The target is an AcrR family transcriptional regulator from Actinomycetes, with the sequence: MTSSPDPTTGSSAARTAGSVPFPAPLRRPDPEMAMEYATRIFVSGERLDMQTLAAALGVGRTTLYRWVGGREEVLGDVLASLSREVWAGCQAHATGEGVERALDTFRRFMDHTSQFPALRDFARREPALALKLLMQPDGPVAGSLRDGVAAALRETLPDQHDRISDEIVDILVQVGTALEWAPVIIGDPPPLDRAMRLVRALLEVTLRDPAG

The starting design is a 94-residue minibinder with the sequence: MRLVTLEREDGYIIVNIFPKGVLVTVLDEDGNRKSYLFEDEPPENIIEKILSDFDLEIIEDEEFEDVTLSEILKFHKNNFPGEEFIIRDEDLDD

Predicted structure:
């Protein structure tokens, strides 16, 4: 028995004002949600558009920029976050001991990142920005790599901590990023065996003469 | 596009207003995120109905010059594949 609304009341004319479904509220957005969506956009291979992101989140432009910064800052943070994730997996799965384990971590990282489709799409679409963000020495990607290289060396060379200076880590990151990112930006596969021979030689030299 | 965001104690409702349609984003009865597209209705009527049906406050009201409906729909499709995210007004039956 329908003492409820007349079914004909829901016809075309009544739908104008009364047809909006009754909502439960969305979870309130925050900076973490904004970065999560930005990461999903990047991983999907799409170009990040900050205004579309703000509009889709339901936040004003000023609020979004205050939360996460501008487009280049967000992309740098996304790349650094993804880099940390990949590095952690590479270090956890590395085999061997001492120098060999550190080199296996580096090899796994270079192999995985060189085959990442979203990074290739980004580099093809925006090669100058990709070069800047991936190789900028004071940027978040370089910072993530310094952290990863330092962690790998300290884990695998526990008796040589006095040989692992910030300068040596910086040099390894600078050379490693050149060997890894230049082929990615050009669209060529990295010559992984040759790259690893050079990284091994550099590591061995720096560990032989750690004071300089 | 004009963004109007409405808030209550534990969350919010997003209204994206385009020249040819109004997109309202909420949770449905099952707790899934849904967007409802209204193409033949003045946006003021939709906003007034939402305000009259709920104890809400407008917390954002901002113009965006280069955001299109197509871009918003593509964003949601790419981020939530496998869920029906957009429901058109013509698909809402009595």

The site comprises the target's helices and connecting loops from Y37 to R61, together with an N-terminal stretch from A17 to P29. In the starting model, the binder's strands lie against this stretch and against target A54 to R61, while its second helix faces target Y37, R40, I41 and E46. Every structure described here is a prediction, and every effect on binding comes from a computed interface score rather than a measurement. Each variant is built on the incumbent, the best design so far, and compared with it.

The first variant combines E to W at position 60 with F to S at position 64, and is inferior by the score. Both lie in the binder's fifth strand. The tryptophan rests on target V59, G60 and T63, but the serine only grazes target Q51, where the phenylalanine covered Q51, A54 and R61. The binder shifts, and its E62 loses a salt bridge to target R61. Removing the aromatic ring plausibly loosens this region, although the two substitutions cannot be separated.

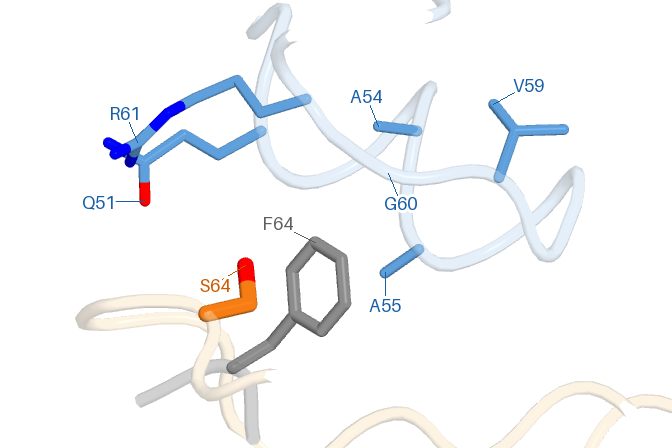
F to S at position 64, with the old side chain in gray, the new one in orange and target residues, including Q51, A54 and R61, in blue. Dashes in these pictures mark polar contacts in a single prediction; the discussion ignores those that don't recur across predictions.

With E to L at position 65, predicted binding is greatly reduced. This loop glutamate has no persistent contact with the target, and the variant cannot be placed reliably, so the contacts do not explain the loss.

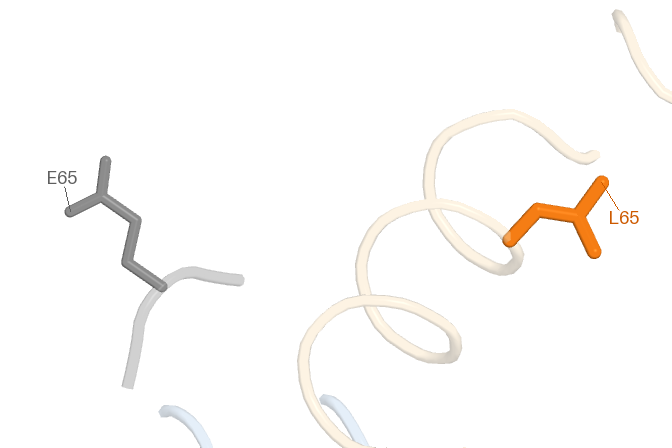
E to L at position 65, with the variant superimposed on the earlier pose and no target residue near enough to show.

N to V at position 16, in the second strand, is far inferior by the score. The asparagine forms a hydrogen bond to the backbone of target A55, which a valine side chain cannot do. That bond may help to locate the sheet, though the variant's binding mode is too uncertain to confirm this.

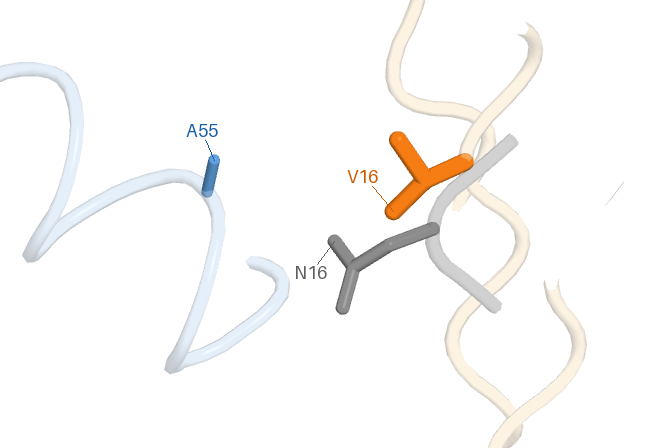
N to V at position 16, beside target A55.

L to P at position 27, in the third strand, leaves predicted binding essentially unchanged. Proline keeps the leucine's contacts with target A24, P25 and L26 but, lacking an amide hydrogen, gives up the main-chain hydrogen bond with A24. The bond therefore appears dispensable.

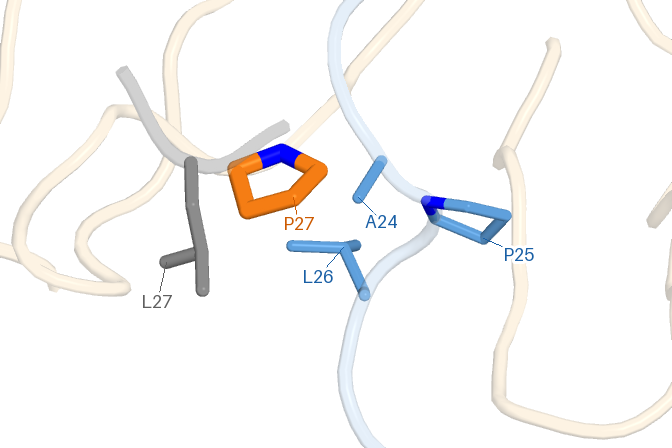
L to P at position 27, with target A24, P25 and L26.

Pairing D to L at position 10 with F to M at position 75 makes little difference to the score. Binder loop residue 10 loses its contact with target P25. In the second helix, methionine retains target I41 and L53 and exchanges Y37 and A56 for T52, suggesting that a flexible hydrophobic chain can stand in for the ring.

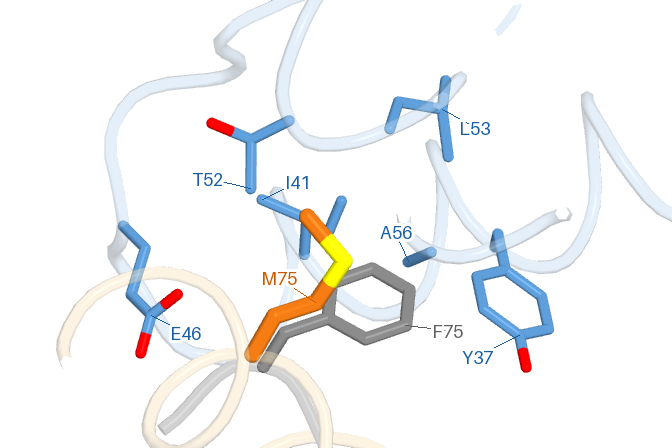
F to M at position 75, among target Y37, I41, T52, L53 and A56.

A variant carrying L to V at position 27 and R to K at position 33 scores about level with the incumbent. The valine no longer holds target A24 to L26. The lysine, in the fourth strand, merely brushes target Y37, whereas the arginine hydrogen-bonded to Y37 and the backbone of A56. The binder moves away from target L26, and its E60 engages target V59 and G60. Either the lost contacts matter little or the new ones compensate.

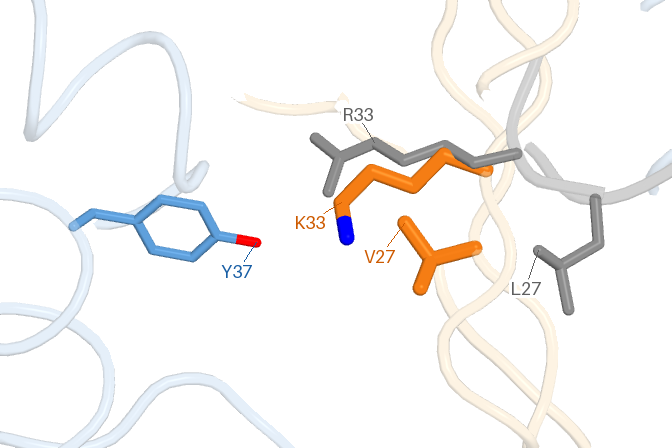
L to V at position 27 and R to K at position 33, with target Y37 and the old binder superimposed on the new pose.

When I to V at position 14 accompanies D to M at position 53, predicted binding is about the same. The shorter side chain in the second strand keeps target L26 and G58 but loses L57, while the loop methionine finds target F22 where the aspartate had no stable partner. The effects may be small or may cancel.

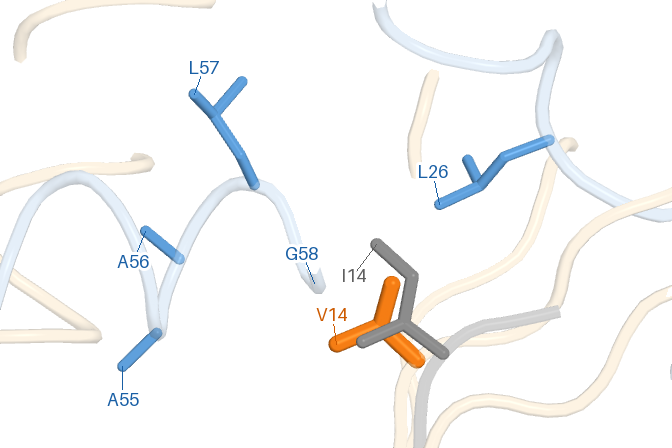
I to V at position 14, near target L26, L57 and G58.

L to V at position 3 together with F to Y at position 38 sharply reduces predicted binding. In the incumbent, the first-strand leucine lies against target G58 and V59, and the fourth-strand phenylalanine against target V20. The variant yields no dependable placement. Shortening one side chain or adding a hydroxyl to the other could each be responsible.

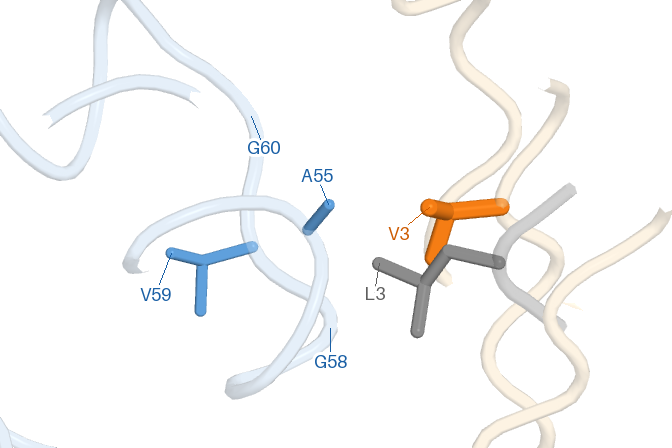
L to V at position 3, with target A55, G58, V59 and G60.

The combination of L to V at position 27 and N to I at position 78 is far superior by the score. The asparagine, in the second helix, scarcely reached target E46, whereas isoleucine sits against target R40, I41, S44 and E46. A branched hydrocarbon should suit I41 and the aliphatic portions of its charged neighbours. The valine again releases target A24 to L26 as the binder shifts. Since it brought no gain in its earlier pairing, the isoleucine is the likelier cause, though it is not tested alone. Both substitutions are carried forward in the new incumbent.

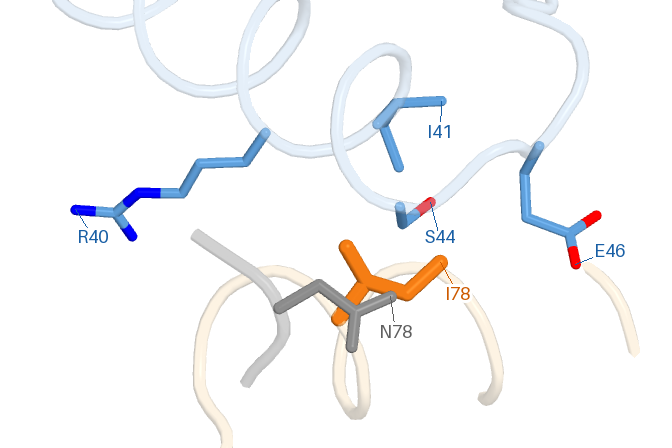
N to I at position 78, with target R40, I41, S44 and E46.

With I to S at position 78 and N to R at position 79, predicted binding is strongly reduced. Serine gives up the isoleucine's packing and keeps only a marginal contact with target E46. The neighbouring asparagine lay against target Y37 and R40, while the arginine, in a shifted pose, meets I41 and forms a salt bridge with E46. The new charge pair apparently does not make up for what is lost.

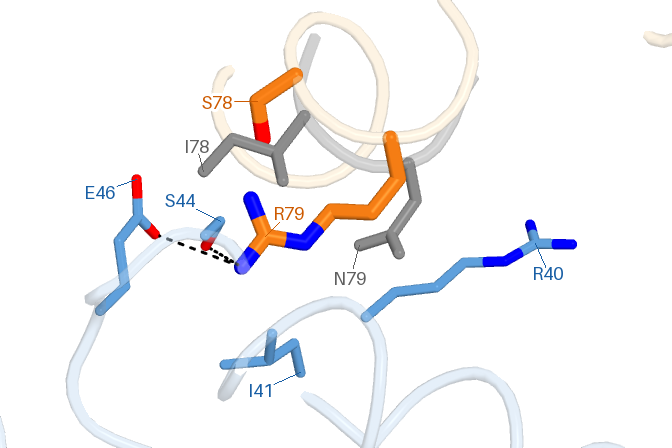
I to S at position 78 and N to R at position 79, with target R40, I41, S44 and E46 and the old binder overlaid on the new pose.

E to P at position 60 gives a far inferior score. In the incumbent, the glutamate rests on target V59 and hydrogen-bonds to the backbone of G60. Proline keeps neither contact, and its constrained backbone may also distort the fifth strand.

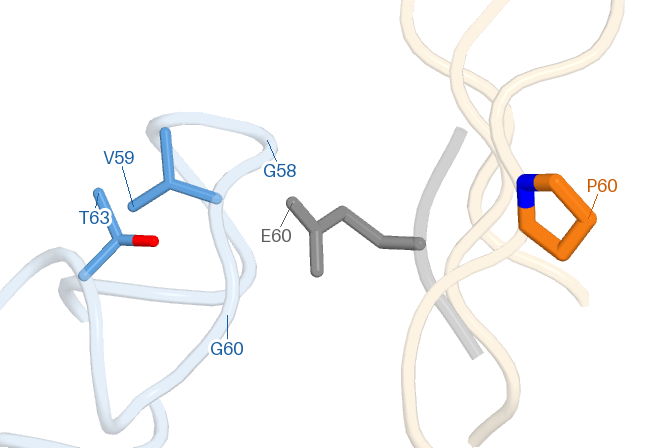
E to P at position 60, near target G58, V59, G60 and T63.

On its own, N to R at position 79 greatly reduces predicted binding. A backbone hydrogen bond to target R40 survives, but the packing against Y37 and R40 does not. A long cationic side chain is probably ill suited beside the target's own arginine. This substitution could account for the earlier paired loss, leaving the cost of serine at position 78 unresolved.

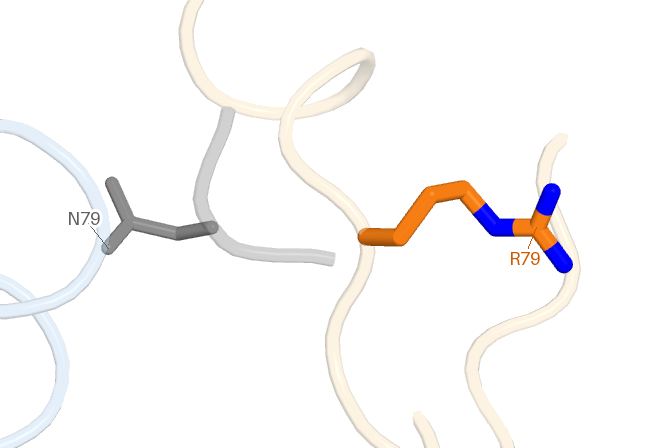
N to R at position 79, with the old binder overlaid on the new pose and no target residue close enough to appear.

The variant with Y to M at position 36 and E to M at position 60 is inferior by the score. In the fourth strand, methionine reaches target V20 and F22, where the incumbent's tyrosine makes no lasting contact. At position 60, methionine touches target G60 but loses the hydrogen bond and the contact with V59. This is consistent with a preference for glutamate there, although the pairing prevents a firm assignment.

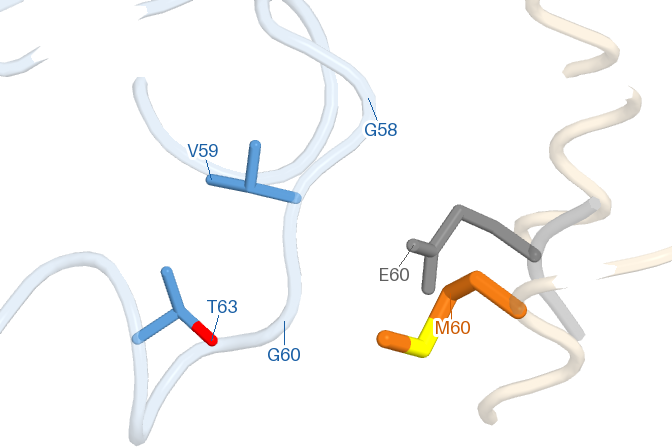
E to M at position 60, with target G58, V59, G60 and T63.

E to Y at position 90 has no appreciable effect on predicted binding. The pose moves, but neither side chain in this C-terminal loop engages the target consistently.

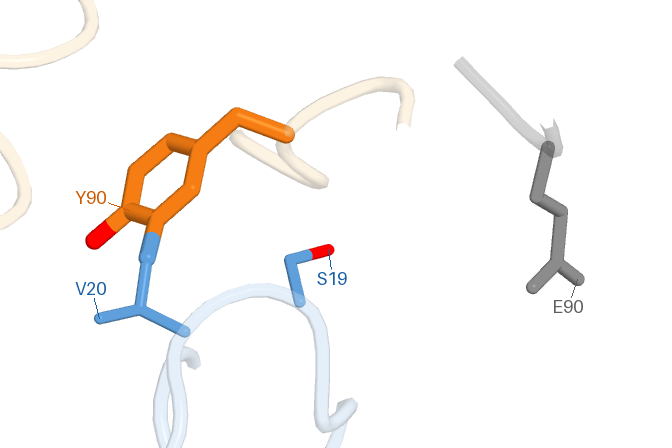
E to Y at position 90, with target S19 and V20 and the old binder superimposed on the new pose.

With N to L at position 79, predicted binding is improved. Leucine preserves the contacts with target Y37 and R40, including the backbone hydrogen bond, and adds I41. It seems to extend the nonpolar face formed by binder F75 and I78 without introducing arginine's charge. As the pose adjusts, binder R33 regains its hydrogen bond to target A56, while binder I72 and F75 lose contact with that residue. This variant becomes the incumbent.

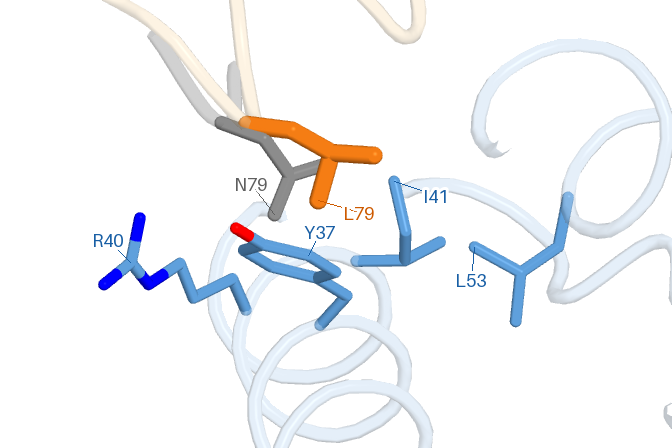
N to L at position 79, among target Y37, R40, I41 and L53.

F to Y at position 75 with L to F at position 92 leaves the score about where it was. Tyrosine maintains the packing against target I41, T52 and L53 and adds hydrogen bonds to the backbone of target R47 and D49. These may only repay the cost of desolvating the hydroxyl. Binder loop residue 92 has no regular partner before or after.

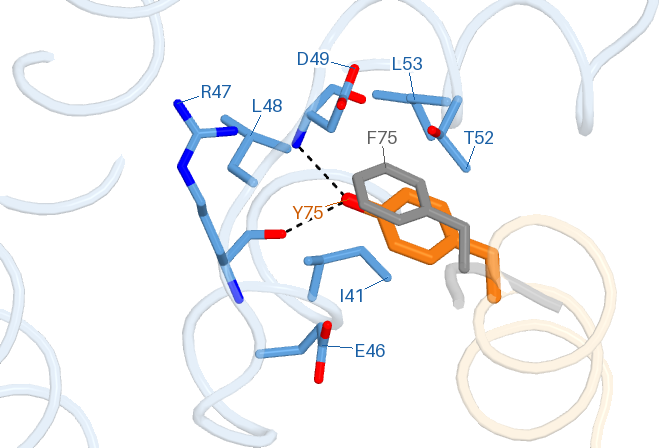
F to Y at position 75, with target I41, R47, D49, T52 and L53.

For F to Y at both positions 54 and 75, predicted binding is effectively unchanged. Binder Y75 makes the same added hydrogen bonds, and loop residue 54 has no sustained target contact in either form. The hydroxyl at position 75 again appears tolerated without benefit.

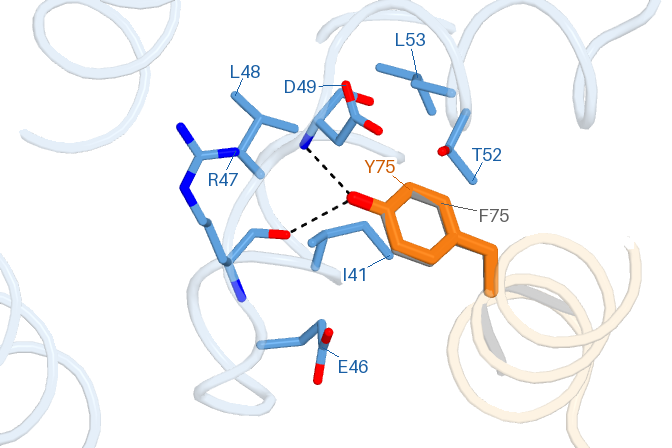
F to Y at position 75, shown with target I41, E46 to D49, T52 and L53.

The best design overall carries L to V at position 27, N to I at position 78 and N to L at position 79. It is far superior to the starting design by the score, and its interface is predicted with confidence. Its sequence is: MRLVTLEREDGYIIVNIFPKGVLVTVVDEDGNRKSYLFEDEPPENIIEKILSDFDLEIIEDEEFEDVTLSEILKFHKILFPGEEFIIRDEDLDD

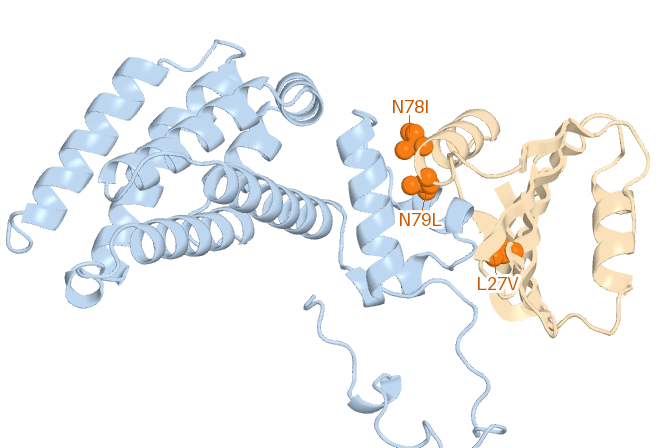
The final complex, with the target in pale blue, the binder in pale orange and the side chains that differ from the start as orange spheres.

Against this target, the predictions favor a hydrophobic helical face over target Y37, R40, I41 and S44, supplied by isoleucine at binder position 78 and leucine at position 79. Position 75 suits a large, mostly nonpolar side chain against target I41, T52 and L53, with phenylalanine, tyrosine and methionine all appearing acceptable. They also favor polar side chains that reach exposed target backbone, namely asparagine at position 16 for A55 and glutamate at position 60 for G60. Binder L3 against target G58 and V59, and binder F64 and E62 around target R61, seem worth retaining, though that evidence is indirect. Contacts with target A24 to L26 appear expendable. The substitutions to avoid, by these predictions, are arginine at position 79, proline at position 60, valine at position 16 and, for reasons the contacts do not reveal, leucine at position 65.